# Changes to a nanobody against an archaeal NifU domain protein

The target is an archaeal NIF system FeS cluster assembly NifU N-terminal domain-containing protein.

Target sequence: MKTDSIYKEELMDIYSEKLNFGKLKNKTNSGTLKNPGCEDEFTLELDIKKGKINDAKFHGTGCVISTVSVSVLTEKIKGMDLENAKKLTKKDLDHLLGIEIIPTRIKCELLSLEILKRIK

Starting nanobody, the binder, numbered sequentially along its chain: QVKLQESGGGLVQPGGSLRLSCASSVPVSSILSTGWYRQAPGKQRELVAGISRSGILHYADSVKGRFTISRDDAKNTVFLQMNSLTTEDTAVYYCNAFASSGGRIKLYWGQGTQVTVSS

Co-folded model of the target and the binder:
């Protein structure tokens, strides 16, 4: 509970901005995944042109950690080759989030990366 | 608008040291996360070292024990001390920041500074 409060303080700027939340006008690819055992469910939408991610947005519901993780992932992958974007790791997310996610929240954090890896 | 200016790159012999600097147009203590990436010819850009607003550090395995990231809040500057350099460290080094500007959080990049390790 104290750990969750600390995460909220570090992440609230990202969360309150609703960074990249929404639907793409020119979506070409998407993926949806739900975390087992919790309420997190997100759809990641990509506008891919010649293997490069031109734009990215997401929508769905989840906890603060899963939501901000998808937010920062969508910002990071803009301009990347899709294949290189799928190689991003937990360390990349932790750096962007500015924190190290505790073990009990790792599934919330990694949902974003799992969605991305499943997009064809 | 967040502006990042790298300096300190150059040519150095193997085993040598360099110190990179990244000057920020905003207080570095207010940036959510900042750090250094590098890109060698023909390779993808990779995270080298990062430091969060709260002081949490991240290092790539290939640089642990040789590189040290630090932050000087009074100078609004992030540093990368690079020791025991090898030819495999040759790359353009980019400073980045994840920060708010104009009410929107974005990922900002510097222009890059060349580091060349050659005998």
């Amino acid at each position: 509970m104290k750990t969750d409060s600390i995460y909220k303080e570090e992440l609230m700027d990202i969360y309150s901005e609703k960074l990249n939340f929404g639907k793409l006008k020119n979506k070409t690819n998407s993926g949806t995944l739900k975390n087992p055992g919790c309420e997190d469910e997100f759809t990641l939408e990509l506008d891919i042109k010649k293997g490069k991610i031109n734009d990215a947005k997401f929508h769905g519901t989840g906890c603060v950690i899963s939501t901000v993780s998808v937010s920062v992932l969508t910002e990071k992958i803009k301009g990347m080759d899709l294949e290189n974007a799928k190689k991003l790791t937990k360390k990349d997310l932790d750096h962007l989030l500015g924190i190290e996610i505790i073990p009990t929240r790792i599934k919330c954090e990694l949902l974003s990366l799992e969605i991305l890896k499943r997009i064809k | 608008q967040v502006k990042l200016q790298e300096s300190g790159g150059g040519l150095v012999q193997p085993g040598g040291s360099l110190r990179l600097s990244c000057a920020s147009s905003v207080p570095v203590s207010s940036i959510l996360s900042t750090g250094w990436y590098r890109q060698a010819p023909g390779k993808q850009r990779e995270l080298v070292a990062g430091i969060s607003r709260s002081g949490i550090l991240h290092y790539a395995d290939s640089v642990k024990g040789r590189f040290t990231i630090s932050r000087d809040d009074a100078k609004n500057t992030v540093f990368l001390q690079m020791n025991s350099l090898t030819t495999e460290d040759t790359a353009v080094y980019y400073c980045n920041a994840f920060a708010s500007s104009g009410g929107r959080i974005k990922l900002y990049w510097g222009q890059g500074t060349q580091v060349t390790v050659s005998s």

Every structure and every effect on binding described here comes from computation, not experiment.

Mutant 1. Changing serine 54 to arginine, in CDR2, is predicted to be beneficial. The serine only grazes the target's Glu10 and Gly98, whereas arginine lies against Glu10 and forms a salt bridge with it. This charge pairing probably explains the gain. The mutant becomes the template, the design on which further changes are made.

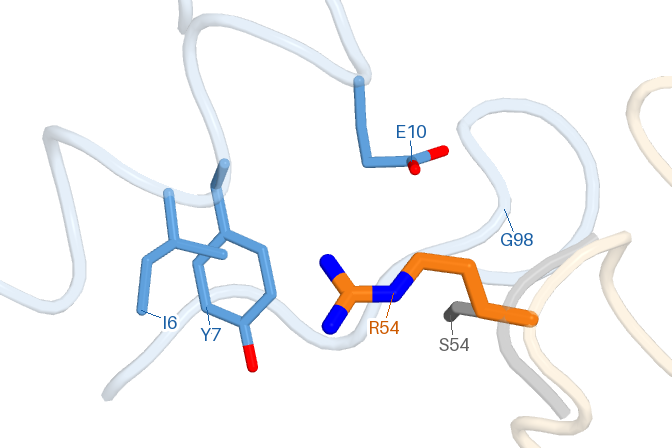
Serine 54 to arginine near the target's Ile6, Tyr7, Glu10 and Gly98, with the old side chain gray, the new one orange and target residues blue. Each close-up shows one of several predicted models, with close polar atoms joined by dashes; the text goes by what most predictions agree on, which may be fewer bonds.

Mutant 2. Taken alone, leucine 107 to glutamate, in CDR3, is expected to bind far less tightly than the template. The leucine rests against the target's Lys76. Glutamate could in principle pair with that lysine, but the complex cannot be modelled reliably. Leu107 stays.

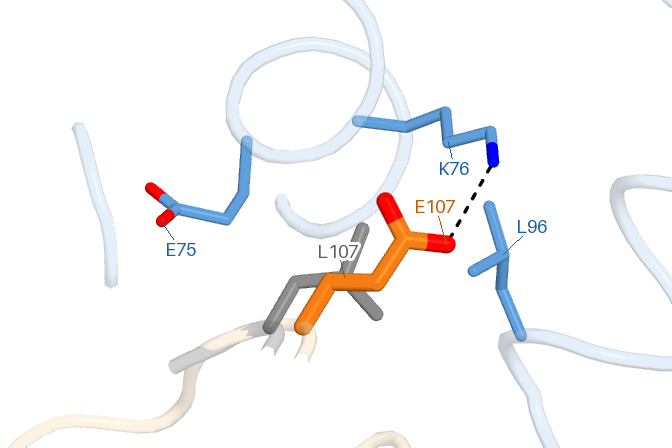
Leucine 107 to glutamate, with the target's Glu75, Lys76 and Leu96.

Mutant 3. With serine 100 to arginine introduced in CDR3, predicted affinity rises. Serine has no steady partner, while arginine reaches the target's Asp13 and Glu17 and forms salt bridges with both. These acids sit a helical turn apart, well placed to share a long basic side chain. Arg100 joins the template.

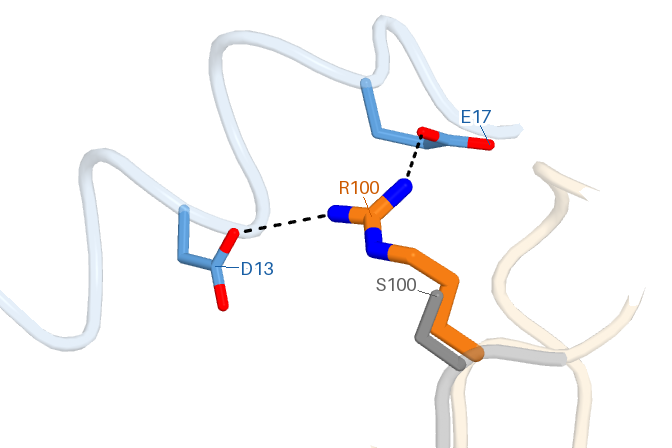
Serine 100 to arginine, with the target's Asp13 and Glu17.

Mutant 4. With leucine 107 to glutamate, now on the Arg100 template, modelled binding is much weaker. Glutamate does form a salt bridge with the target's Lys76, but the leucine's backbone hydrogen bond to the target's Glu75 is gone. The bridge apparently cannot make up for placing an acid near Glu75 and removing a hydrophobic side chain. Leu107 is kept.

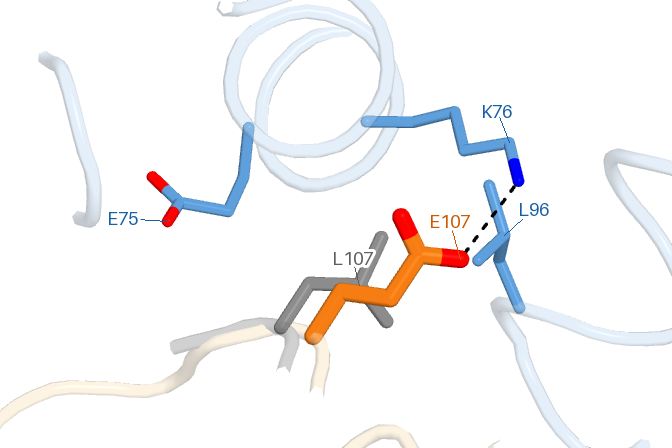
Leucine 107 to glutamate beside the target's Glu75, Lys76 and Leu96.

Mutant 5. Changing phenylalanine 98 to leucine and arginine 100 to histidine, both in CDR3, is predicted to make little difference. Phenylalanine sits against the target's Leu19, Val72 and Leu96, while leucine only brushes Ile14, Val72 and Leu96. Histidine touches the target's Glu17 but lacks arginine's salt bridges. A new hydrogen bond from framework Tyr37 to the target's Asp92 may offset some of this. The template is unchanged.

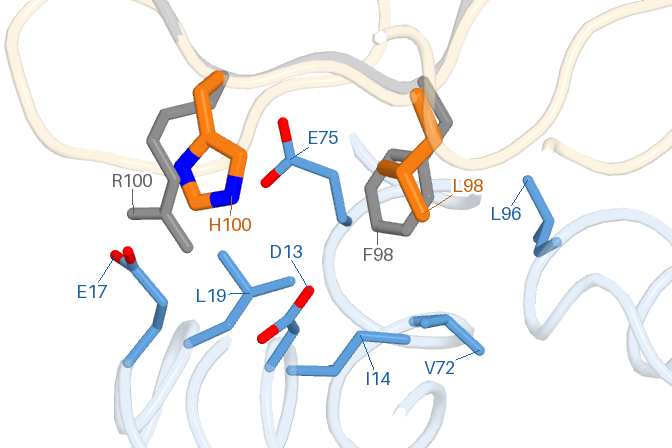
Phenylalanine 98 to leucine and arginine 100 to histidine, with target residues including Asp13, Glu17, Val72 and Leu96.

Mutant 6. On its own, phenylalanine 98 to tyrosine is expected to bind far less tightly than the template. No dependable complex emerges. The added hydroxyl may be unwelcome among the target's nonpolar Leu19, Val72 and Leu96. The change is dropped.

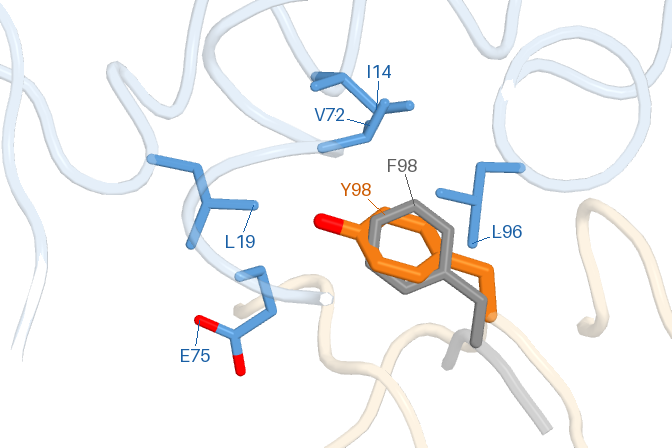
Phenylalanine 98 to tyrosine, with the target's Ile14, Leu19, Val72, Glu75 and Leu96.

Mutant 7. With phenylalanine 98 to isoleucine introduced, predicted affinity falls sharply. The binder's placement becomes uncertain, so contacts cannot explain the result. Isoleucine is hydrophobic too, suggesting that this property alone is not enough here. Phe98 remains.

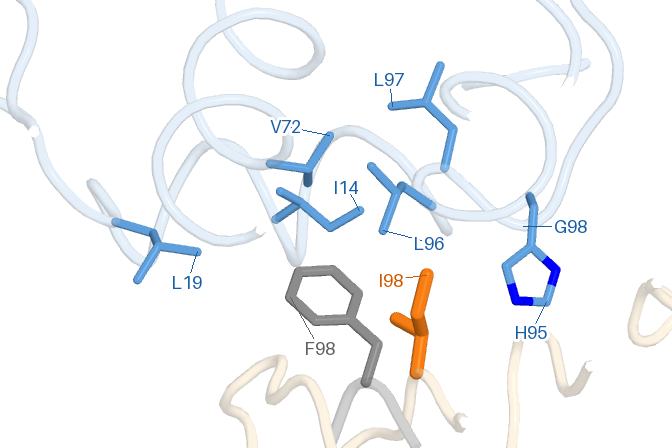
Phenylalanine 98 to isoleucine, with target residues including Ile14, Leu19, Val72 and Leu96.

Mutant 8. With isoleucine 56 to arginine in CDR2 and isoleucine 105 to leucine in CDR3, modelled binding is about as strong as in the template. Arg56 keeps the contact with the target's Ile99 and adds a salt bridge to Glu10, already a partner of the binder's Arg54. Leu105 lies against the target's Ile14 and Glu17 but loses a backbone hydrogen bond to Glu17. Neither change is carried forward.

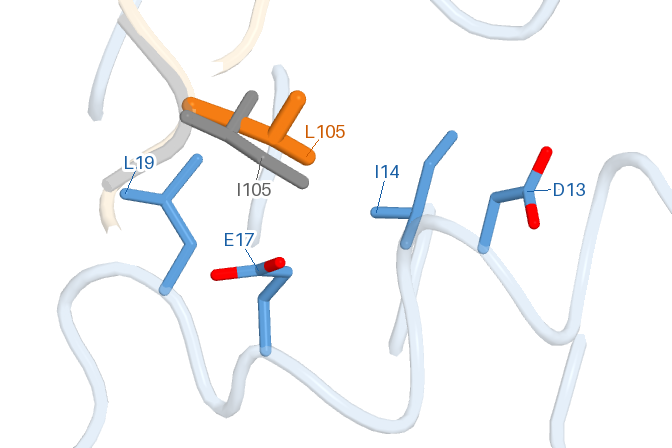
Isoleucine 105 to leucine, with the target's Asp13, Ile14, Glu17 and Leu19.

Mutant 9. Changing tyrosine 59 to histidine in CDR2 and lysine 106 to aspartate in CDR3 is predicted to be highly detrimental. In the template, the Tyr59 backbone hydrogen bonds to the target's Lys91, and Lys106 skims the target's Glu75. The mutant yields no trustworthy complex. Aspartate might repel Glu75, but either change could be responsible. Both are discarded.

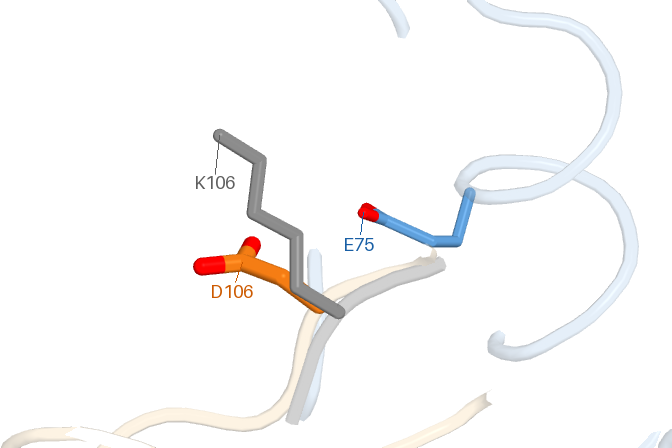
Lysine 106 to aspartate, with the target's Glu75.

Mutant 10. Taken alone, glycine 50 to glutamine, in CDR2, is expected to bind far less tightly. Glycine just meets the target's His95, and there may be no room for a large side chain, though the mutant's model is too uncertain to show this. Gly50 stays.

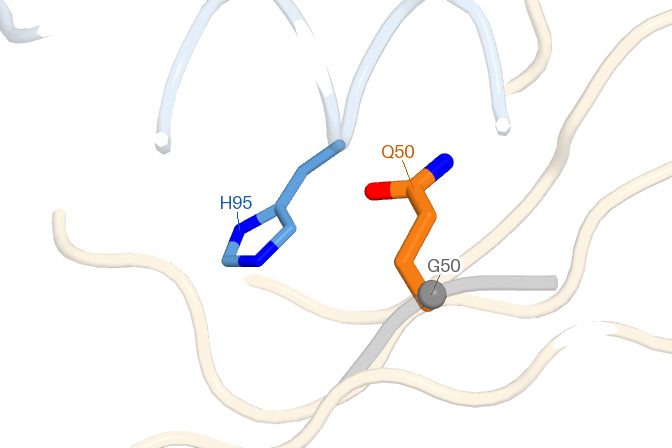
Glycine 50 to glutamine, with the target's His95.

Mutant 11. With leucine 32 to lysine in CDR1 and phenylalanine 98 to valine introduced, predicted affinity rises. Leu32 rests on the target's Ile14, whereas lysine forms a salt bridge with Glu10, hydrogen bonds to the backbones of Glu10 and Leu97, and lies along Leu97 and Gly98. The smaller Val98 leaves the target's Leu19 and Val72 and sits against His95 and Leu96. The lysine's polar contacts are a plausible cause, but this mutant cannot separate the two changes. Both enter the template.

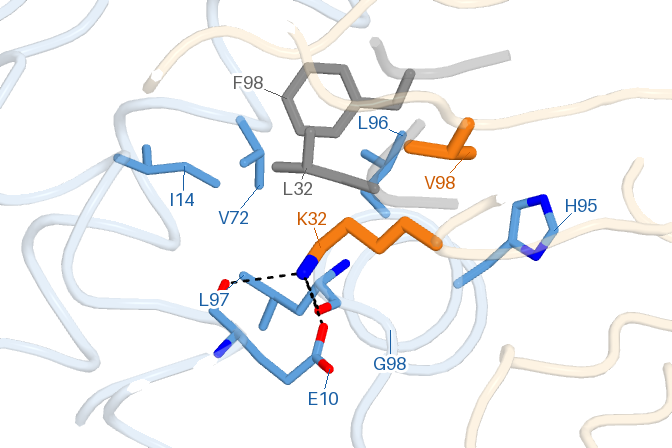
Leucine 32 to lysine and phenylalanine 98 to valine, with target residues including Glu10, Ile14, His95, Leu96 and Leu97.

Mutant 12. With serine 33 to asparagine, in CDR1, modelled binding is much weaker than in the template. Serine fits against the target's His95 and hydrogen bonds to its backbone. Asparagine may be too bulky for that close approach, and no convincing complex is found. Ser33 is kept.

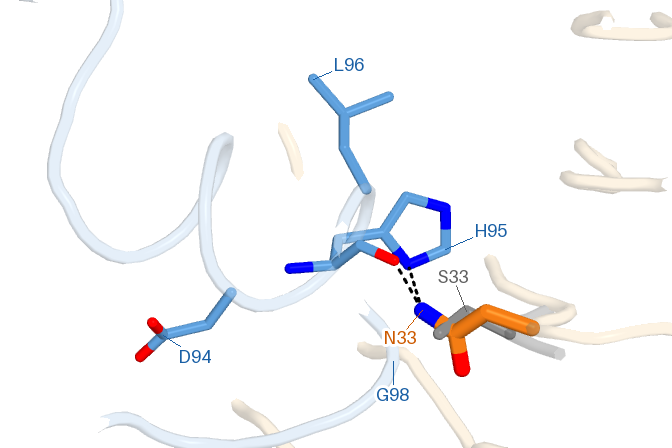
Serine 33 to asparagine, with the target's Asp94, His95, Leu96 and Gly98.

Mutant 13. Changing lysine 32 to arginine and isoleucine 105 to leucine is predicted to be beneficial. Arginine's broad charged group bridges the target's Asp13 as well as Glu10, keeps the hydrogen bond to the Leu97 backbone and lies against Ile14. Leu105 trades contact with the target's Val72 and Glu75 for a backbone hydrogen bond to Glu17, and the binder's Arg100 regains a Glu17 salt bridge lost in mutant 11. Either change may contribute, and both join the template.

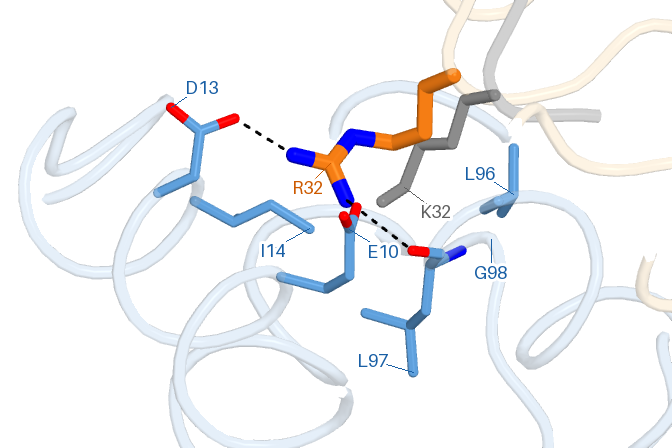
Lysine 32 to arginine, with target residues including Glu10, Asp13, Ile14 and Leu97.

Mutant 14. By itself, isoleucine 56 to threonine is expected to bind far less tightly. Isoleucine leans on the target's Ile99, while the smaller, polar threonine only grazes Glu100. Nearby, the binder's Arg53 and Arg54 lose salt bridges to the target's Glu10 and Glu9, respectively. The Ile99 contact, which arginine preserved in mutant 8, may steady CDR2. Ile56 remains.

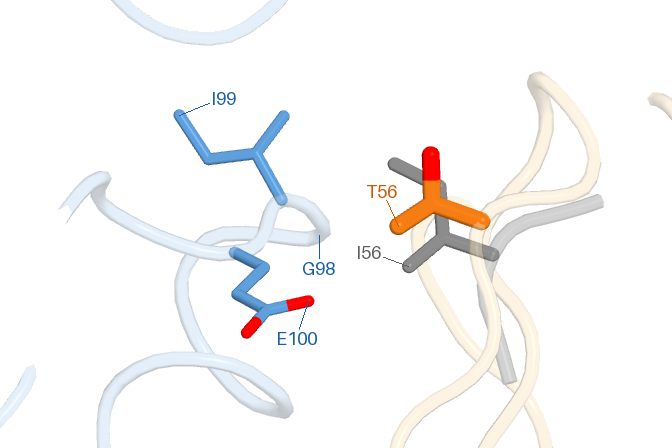
Isoleucine 56 to threonine, with the target's Gly98, Ile99 and Glu100.

Mutant 15. With glycine 35 to alanine in CDR1 and leucine 107 to tyrosine introduced, predicted affinity falls steeply. Alanine sits closer against the target's His95 than glycine does, and tyrosine keeps the target's Leu96 but loses Lys76. The binder's Ser52 also loses its hydrogen bond to the target's Gly98 backbone. Added bulk at either site may shift the binder. Neither change is kept.

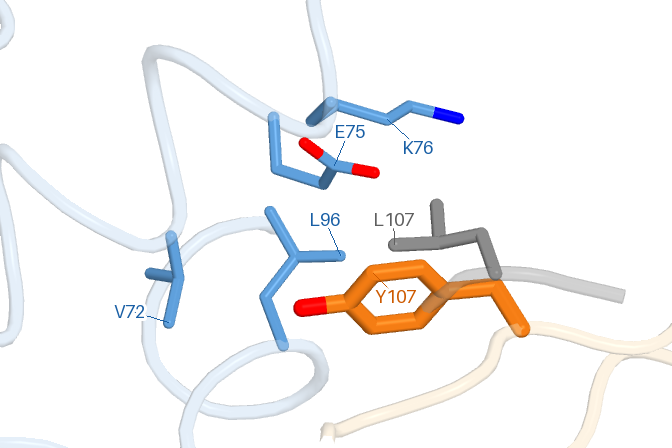
Leucine 107 to tyrosine, with the target's Val72, Glu75, Lys76 and Leu96.

Mutant 16. With arginine 32 to phenylalanine, modelled binding is much weaker than in the template. The ring still contacts the target's Glu10, Ile14 and Leu97, but cannot form the salt bridges or the backbone hydrogen bond. Filling the space appears to be no substitute for these. Arg32 stays.

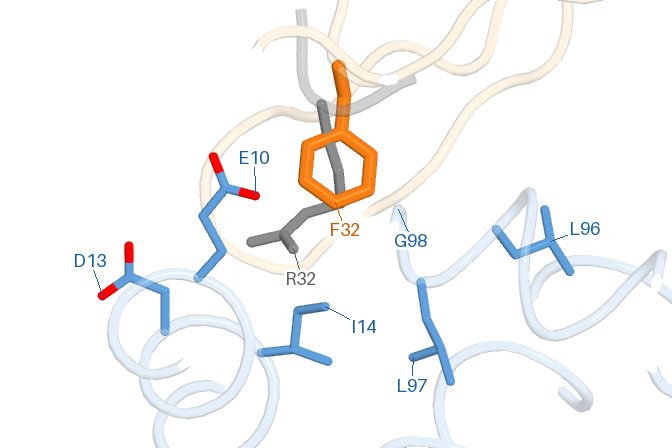
Arginine 32 to phenylalanine, with target residues including Glu10, Asp13, Ile14 and Leu97.

Mutant 17. Changing arginine 32 to asparagine is predicted to be detrimental, though less so than phenylalanine. Short and uncharged, asparagine only brushes the target's Gly98 and loses the salt bridges to Glu10 and Asp13. This position seems to reward reach combined with positive charge. The template is unchanged.

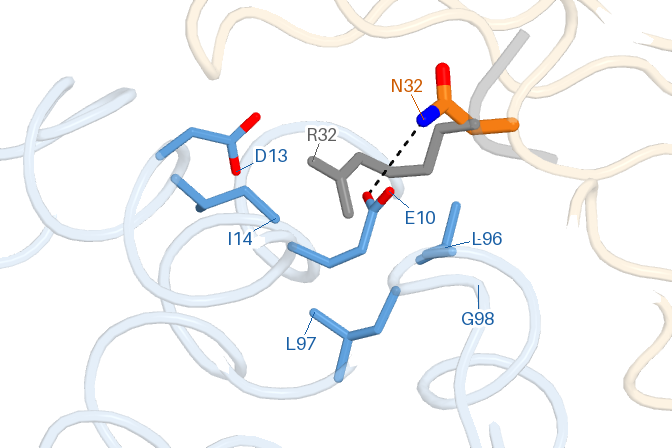
Arginine 32 to asparagine, with target residues including Glu10, Asp13, Leu97 and Gly98.

Mutant 18. Taken alone, valine 98 to phenylalanine is expected to bind about as tightly as the template. The restored ring adds the target's Val72 to valine's contact with Leu96, while the binder's Arg32 loses some contact with the target's Leu97. The tie suggests that lysine drove the gain in mutant 11, although the template has since changed. Val98 is retained.

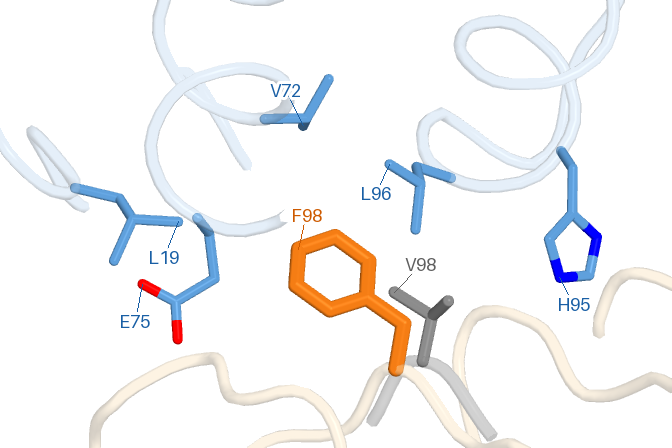
Valine 98 to phenylalanine, with the target's Leu19, Val72, Glu75, His95 and Leu96.

Mutant 19. With glycine 50 to aspartate and valine 98 to isoleucine introduced, predicted affinity drops sharply. The template's residues meet the target's His95 and Leu96, respectively, but the mutant cannot be placed reliably. Enlarging Gly50 and putting isoleucine at 98 each fared badly before, so either could be the cause. Both are dropped.

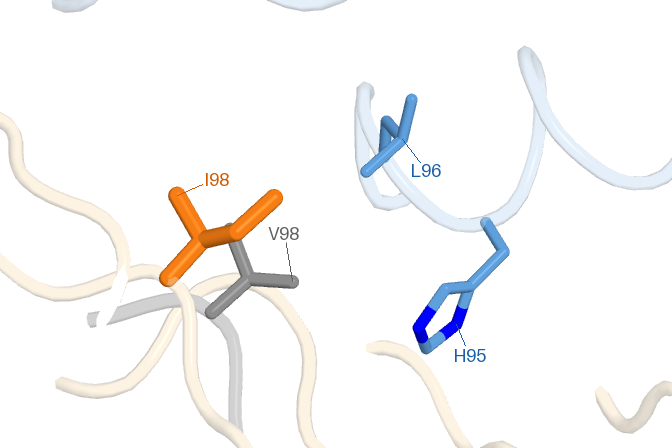
Valine 98 to isoleucine, with the target's His95 and Leu96.

The best design overall is mutant 13, with a confidently modelled interface and far better predicted binding than the start. It carries Arg32, Arg54, Val98, Arg100 and Leu105.

Final sequence: QVKLQESGGGLVQPGGSLRLSCASSVPVSSIRSTGWYRQAPGKQRELVAGISRRGILHYADSVKGRFTISRDDAKNTVFLQMNSLTTEDTAVYYCNAVARSGGRLKLYWGQGTQVTVSS

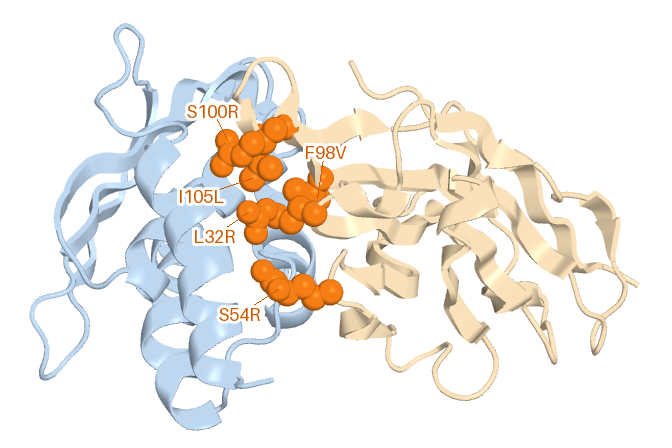
The whole final complex, with the target pale blue, the binder pale orange and side chains that differ from the start as orange spheres.

Against this target, the predictions favor long, positively charged side chains facing the acidic helix that carries Glu9, Glu10, Asp13 and Glu17. Arginines at binder positions 32, 54 and 100 do this alongside the original Arg53. Extra salt bridges do not guarantee a gain, as mutants 4 and 8 show.

Around the target's His95, the predictions favor keeping the binder's small Ser33 and Gly50. They also favor a side chain at 56 long enough to reach the target's Ile99, and leucine at 107 against the target's Lys76 and Leu96. Binder position 98 accepts valine or phenylalanine against the target's Leu96. The changes to avoid are phenylalanine or asparagine at 32, asparagine at 33, larger residues at 50, threonine at 56, tyrosine or isoleucine at 98, and glutamate at 107.